The target is an acetyltransferase (GNAT) family protein from Paraburkholderia.

Target sequence: MAEVCYRLIVTDRLTPIGYCTFCIQISHWQDVEVDLDEVWLARDYRGKGIGQAMAEKVADITIVTLEELDARVKENSRRQLGLDVCVGGDVYSRSGESFVRCTCDALIAGADFTDWHALRFTRFGCDARW

Starting minibinder sequence: RLSLREIARALLRNPEIRRMIRRGGRRNAKVVILYLGDDDDDDGNRIVYVFEFDADDDDDEDDIRFDEYILENRNGRRRLRRLR

The predicted pose of the binder on its target:
Amino acid sequence: MAEVCYRLIVTDRLTPIGYCTFCIQISHWQDVEVDLDEVWLARDYRGKGIGQAMAEKVADITIVTLEELDARVKENSRRQLGLDVCVGGDVYSRSGESFVRCTCDALIAGADFTDWHALRFTRFGCDARW
Amino acid sequence: RLSLREIARALLRNPEIRRMIRRGGRRNAKVVILYLGDDDDDDGNRIVYVFEFDADDDDDEDDIRFDEYILENRNGRRRLRRLR
Repeated sequence: MAEVCYRLIVTDRLTPIGYCTFCIQISHWQDVEVDLDEVWLARDYRGKGIGQAMAEKVADITIVTLEELDARVKENSRRQLGLDVCVGGDVYSRSGESFVRCTCDALIAGADFTDWHALRFTRFGCDARW
Repeated sequence: RLSLREIARALLRNPEIRRMIRRGGRRNAKVVILYLGDDDDDDGNRIVYVFEFDADDDDDEDDIRFDEYILENRNGRRRLRRLR
């Protein structure tokens, strides 16, 4: 299993106003999990599209990671690899649930706009866990 | 007006941001900073600078990759789009 973890920080100039931690976990040949851990956005900065931008950046990072995997699989196999992809996280608010869903939606859209050579995505899941 | 490298240097010198970089205890985590610029037009679009680096490399702005994005309003939905 391969795992890469991220700290996403949003600043208004030099003032931190948002934070998201997540890990991308790729199990051998089967599952990709984007595990959203901590998500925070300062109250005065809500409703301005910044949460959406955070979700889209998480999705973009995930797509880039999968493109790297796609290239490696293409180099080492003539067969395609089917993957299940899930975005999940524990949620304690409607805003948290929205963030998980926005991240999943952005990931699906990003995958649809990307040319894949060796990867095929058999399922996209969204697991906002209350 | 600061250059992107001057902004990166200021970010890495900020104690609160450095604490967030190191939060969670994973030494080889990757860091992505979305730096919100000023609103530059009347329709509410916003330039966003993105700085990316490994958490272990927080000591020099030369190790930082950066790009420019726009946070735009498209059909009532905000989108983050890369400019370069």

All structures and binding outcomes described here are computational predictions, and none has been measured experimentally.

## Variant 1: K30P

K30P, when placed in the starting design, leaves predicted binding about where it was. In the binder's first strand, proline still packs against target V4 and Y6 and keeps the backbone hydrogen bond to target R7. The bond to target C5 disappears, consistent with proline's lack of an amide hydrogen. Lysine appears dispensable here, but the starting design remains the parent.

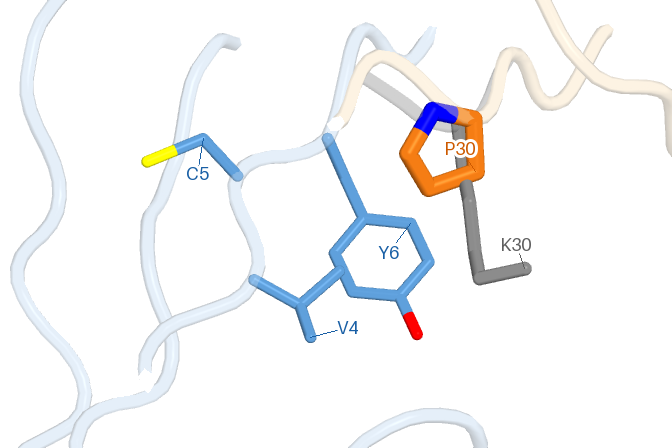
K30P beside target V4, C5 and Y6, with the old side chain in gray, the new one in orange and target residues in blue. Here and below, any dashes link polar atoms that lie close in one sampled model; a bond that most other predictions lack is treated as absent in the text.

## Variant 2: I17V/M20L/K30I

Of the parent and the I17V/M20L/K30I variant, the better predicted binder is the variant. In the second helix, V17 keeps target P16 but gives up T11 and L14. L20 retains methionine's packing on target I9, P16, Y19 and W40, and its backbone gains a hydrogen bond to Y19. I30 preserves lysine's contacts, with a β-branched, nonpolar side chain that plausibly suits a strand lying against target V4 and Y6. The gain cannot be assigned to one mutation, and all three are carried forward.

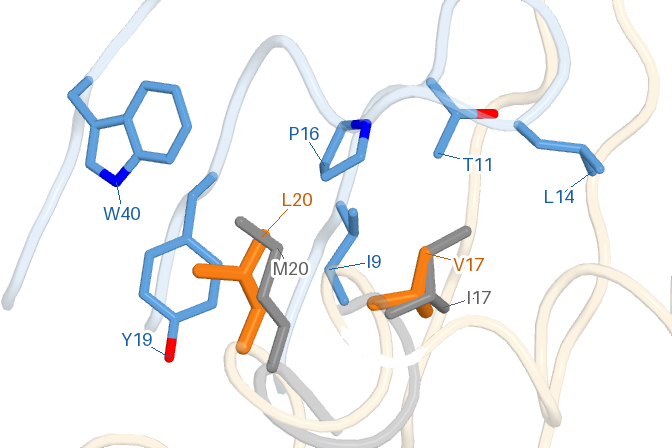
M20L and I17V with target I9, T11, L14, P16, Y19 and W40.

## Variant 3: L20R/I21M/D38N

L20R/I21M/D38N seems, in the prediction, to hurt binding severely. R20 meets the same largely nonpolar target patch as leucine, but brings a charge and loses the hydrogen bond to target Y19. M21 keeps the backbone bond to target R7, while neutral N38 forfeits the loop's salt bridge with target R13. Either change in charge could be responsible.

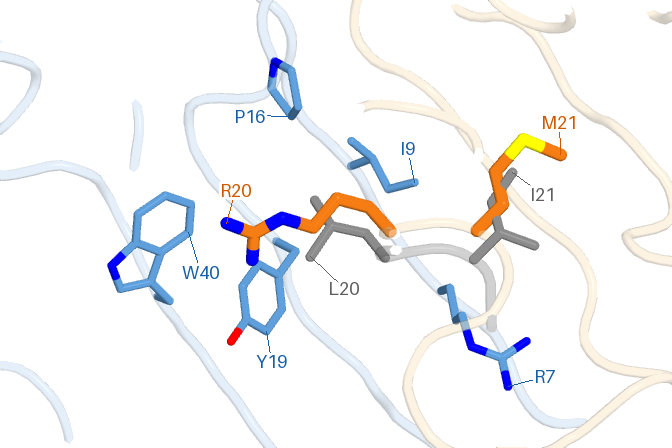
L20R and I21M with target R7, I9, P16, Y19 and W40.

## Variant 4: A55I

Carrying A55I, the design is predicted to bind more weakly than the parent. Neither alanine nor isoleucine at this loop position makes lasting contact with the target, so the interface offers no explanation.

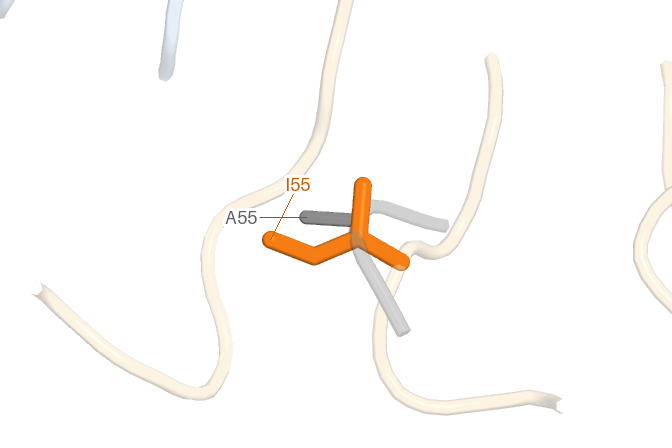
A55I, with no target residue near enough to be drawn.

## Variant 5: L4P

With L4P, predicted binding goes up. Position 4 lies near the start of the first helix and has no persistent target contact as either residue. Proline is often accommodated in a helix's first turn, so an effect on the binder's own conformation is conceivable, though the contacts cannot show it. This variant becomes the parent.

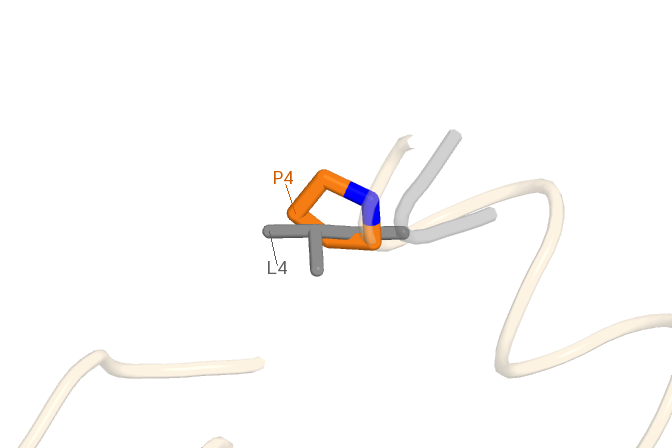
L4P, with no target residue within drawing range.

## Variant 6: A29S/A55I/I64V

A29S/A55I/I64V shifts predicted binding unfavorably. Among these loop positions, A29 packs against target R7, whereas the more polar serine only grazes R7 and C5. I55 now rests on target R7, and position 64 stays out of contact. Elsewhere, binder G37 loses its backbone hydrogen bond to target R13, and binder R46 pairs with target D12 while approaching the like charge of R13. The mutations' separate effects are unresolved.

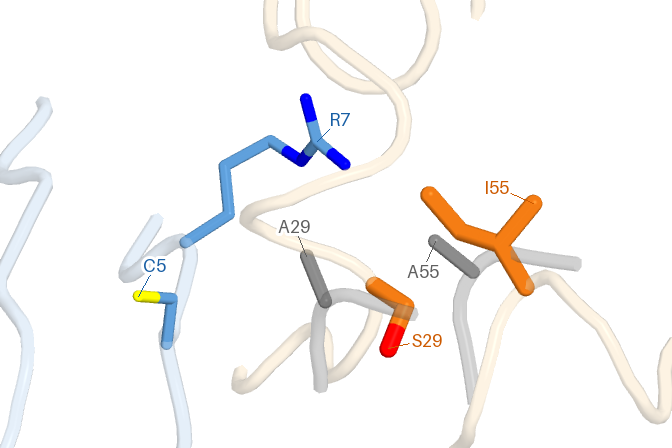
A29S and A55I near target C5 and R7.

## Variant 7: L34Y/V50E/L80N

Between the parent and L34Y/V50E/L80N, the prediction favors the parent. Y34 maintains the first strand's backbone pairing but no longer packs on target L8. E50 replaces packing on target K57 with a salt bridge, and binder Y69 loses its hydrogen bond to that lysine. N80 abandons leucine's contacts with target A53, E56 and K57. The new charge pair apparently fails to compensate for what is lost along this helix and strand.

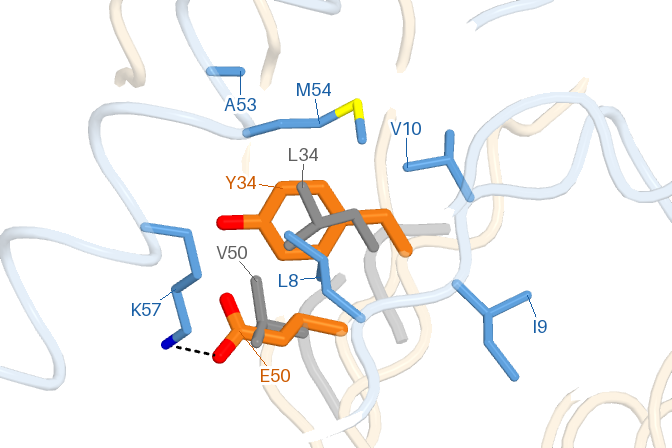
L34Y and V50E with target L8, I9, V10, A53, M54 and K57.

## Variant 8: L20A

L20A is predicted to hurt binding. Alanine still touches target I9 and P16 but cannot reach Y19, and binder N14 loses its hydrogen bond to the backbone of target L14. Because the mutation is made alone, it suggests that the second helix needs a substantial side chain to cover this hydrophobic patch.

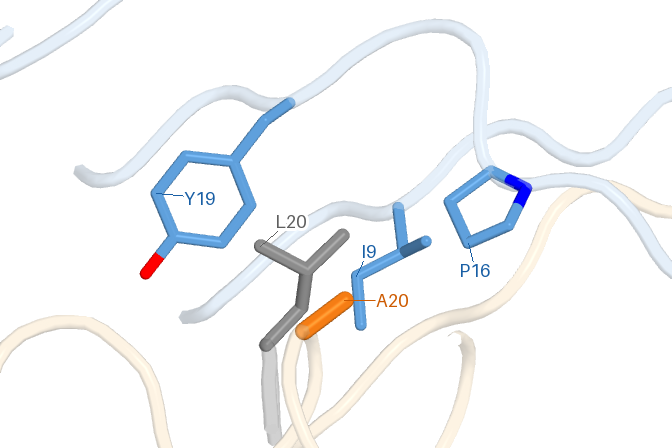
L20A facing target I9, P16 and Y19.

## Variant 9: I30A/L36E/G37F

Carrying I30A/L36E/G37F, the design is expected to be a far weaker binder than the parent. Both ends of the first strand are disturbed. A30 loses packing on target V4 and Y6, and binder A29 and V31 take over backbone pairing with target R7, suggesting a shifted strand. Charged E36 leaves the site formed by target V10, T11 and I50, losing leucine's backbone bonds too. F37 packs on target D12 and I50 but lacks glycine's bond to R13.

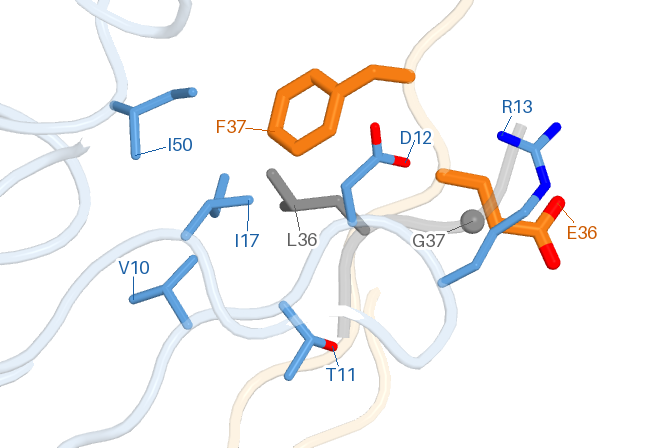
L36E and G37F with target V10, T11, D12, R13, I17 and I50.

## Variant 10: A29S/D54P/A55I

With A29S/D54P/A55I, predicted binding stays about level, and the parent is retained. S29 preserves alanine's packing on target R7, I55 moves into closer contact with the same arginine, and position 54, in the second strand, remains off the interface. A29S and A55I also occur in variant 6, so their effect may depend on the accompanying mutation.

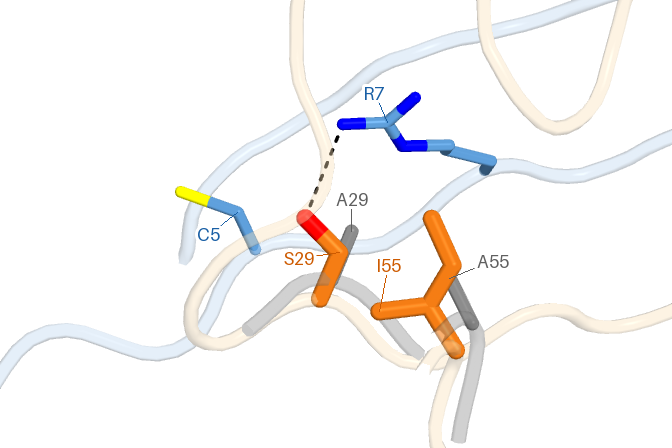
A29S and A55I alongside target C5 and R7.

## Variant 11: I33F

I33F, when placed in the parent, sharply lowers predicted binding. Isoleucine only brushes target I9 and T11, whereas phenylalanine packs on I9. However, binder R26 loses contact with target C5, and binder G37 its bond to target R13. The ring may be too bulky for the middle of the paired strand, disturbing contacts at either end.

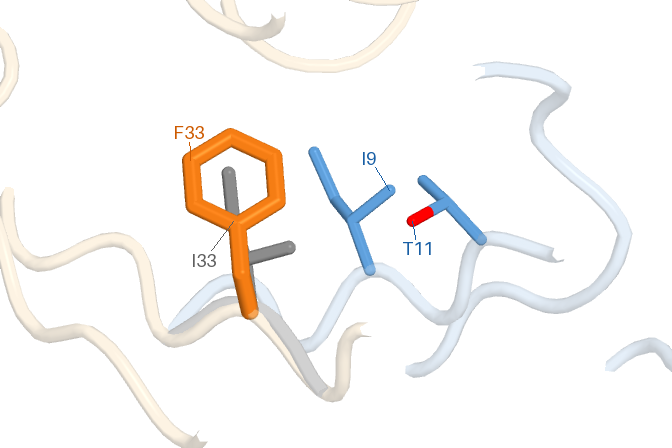
I33F next to target I9 and T11.

## Variant 12: R23L/Y35I/R79I

Of the parent and R23L/Y35I/R79I, the parent is the better predicted binder. In the loop after the second helix, L23 still packs on target Y19 but loses the salt bridge to target E38 and the backbone bond to R7. I35 retains little of tyrosine's contact with target R13, and I79 cannot reproduce arginine's salt bridge with target E56. Lost charge pairing is a plausible cause, although no mutation is isolated.

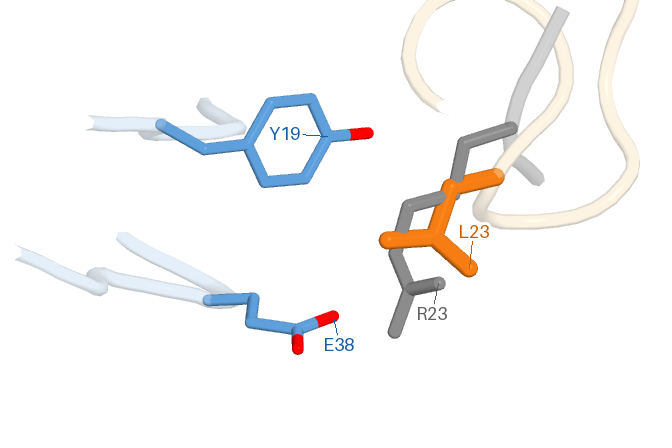
R23L with target Y19 and E38.

## Variant 13: E61D

E61D appears to hurt predicted binding. This loop residue keeps its charge and has no stable target contact before or after. Binder V32 leaves target K57, binder G37 loses its bond to target R13, and binder R46 pairs with target D12. These distant changes recur with unrelated mutations and do not clearly explain the result.

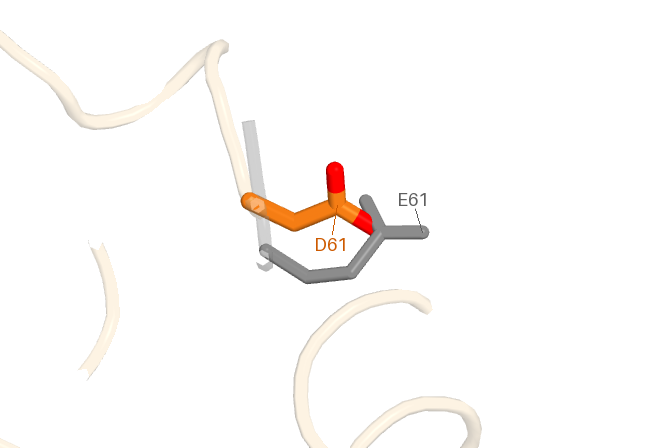
E61D, with no target residue close enough to show.

## Variant 14: R23Y/V32M/R78Y

Carrying R23Y/V32M/R78Y, the design is predicted to be a weaker binder than the parent. Y23 packs on target Y19 but cannot form the salt bridge with E38. M32 keeps its backbone pairing while trading target L8 and K57 for I61. In the fourth strand, Y78 packs on target K48, G49 and Q52 but lacks arginine's hydrogen bonds to K48 and Q52. Any of these exchanges could contribute.

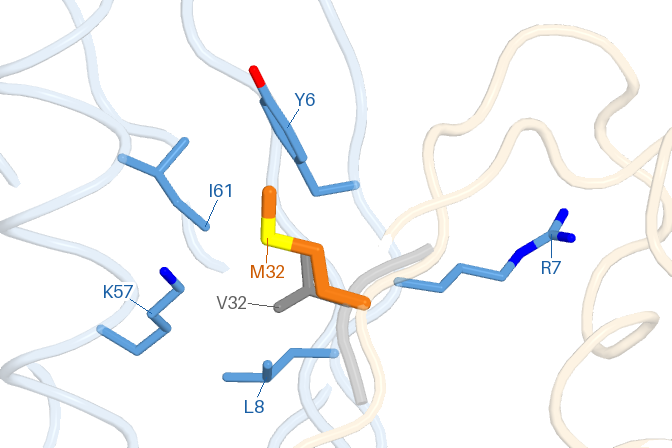
V32M with target Y6, R7, L8, K57 and I61.

## Variant 15: L80Y

With L80Y, computed binding goes down. Tyrosine packs on target A53 and hydrogen-bonds to its backbone, but loses leucine's packing on K57 and backbone bond to E56. Binder Y69 also releases target K57, as in variant 7. Leucine's size and aliphatic shape probably fit this helical surface better.

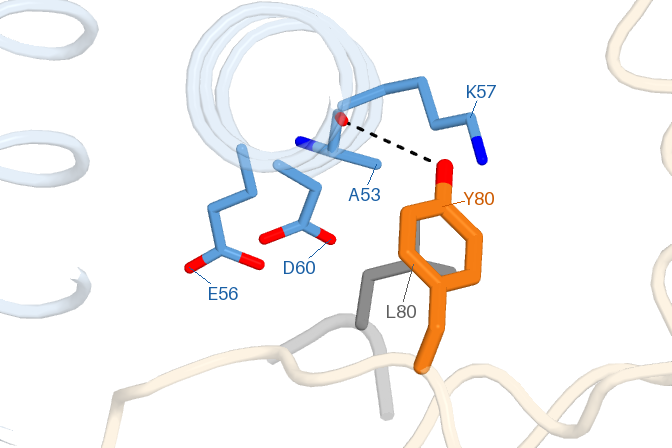
L80Y against target A53, E56, K57 and D60.

## Variant 16: R26V

R26V moves predicted binding in the unfavorable direction. From its loop, arginine packs on target C5 and C23, while its backbone bonds to target R7. Valine retains only the C5 contact. Since arginine forms no salt bridge in the parent, its reach may matter more than its charge.

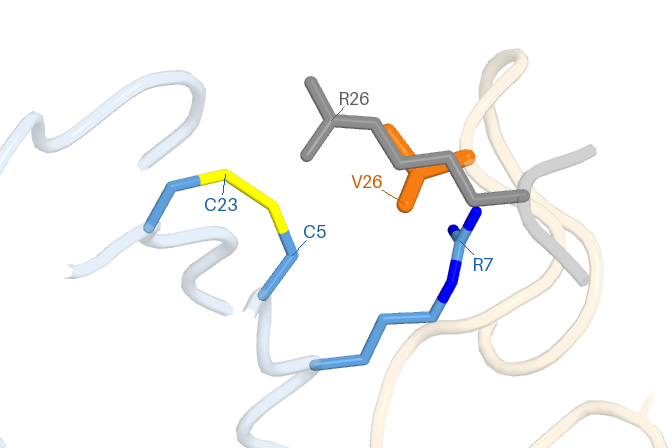
R26V near target C5, R7 and C23.

## Variant 17: R23F

Comparing R23F with the parent, the stronger predicted binder is the parent. Phenylalanine preserves packing on target Y19 and the backbone bond to R7, and adds a bond to Y19, but the salt bridge with target E38 is gone. Leucine and tyrosine share this loss, and the single mutation strengthens the inference that position 23 benefits from a positive charge.

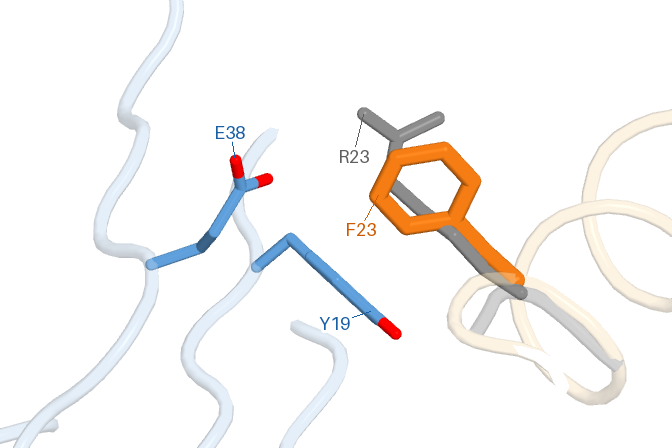
R23F beside target Y19 and E38.

## Variant 18: V17L

V17L seems to weaken modelled binding. Valine packs on target P16, whereas leucine turns toward target I9 and T11, and binder L11 loses its own contact with T11. Leucine may crowd its neighbor while giving up a contact that both valine and the original isoleucine make.

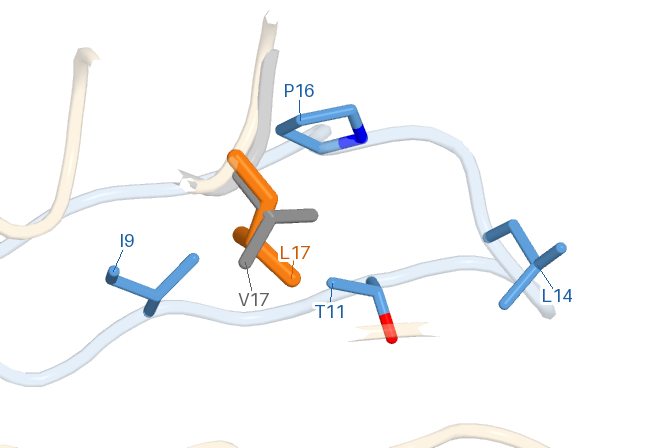
V17L with target I9, T11, L14 and P16.

## Requirements of the interface

The best design overall is variant 5, which carries L4P/I17V/M20L/K30I. It is predicted to bind better than the starting design, and its interface is modelled with confidence.

Final sequence: RLSPREIARALLRNPEVRRLIRRGGRRNAIVVILYLGDDDDDDGNRIVYVFEFDADDDDDEDDIRFDEYILENRNGRRRLRRLR

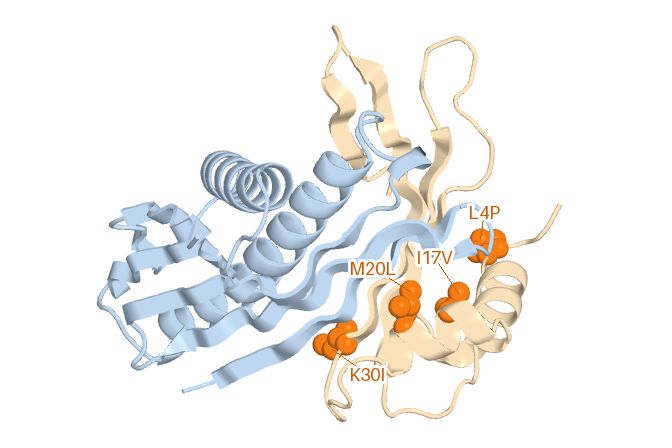
The final complex, with the target in pale blue, the binder in pale orange and side chains that differ from the start as orange spheres.

The predictions favor a binder whose first strand pairs backbone to backbone with the target from C5 to R13. Aliphatic side chains at binder positions 30, 32, 34 and 36 cover target V4, Y6, L8, V10 and I50, although position 30 also tolerates lysine or proline. Position 33 prefers isoleucine to a bulky ring. The second helix does best with valine at 17, on target P16, and leucine at 20, across target I9, P16 and Y19. Binder L80 suits target A53 and K57.

Around this core, the predictions favor arginine at binder position 23, opposite target E38, and at 26, reaching target C5 and C23. Binder R78 and R79 also appear worth keeping, though both are changed only in combination. Shortening these hydrophobic anchors, placing charges on them and exchanging the arginines for nonpolar residues are all disfavored, and an added contact is no guarantee of better predicted binding.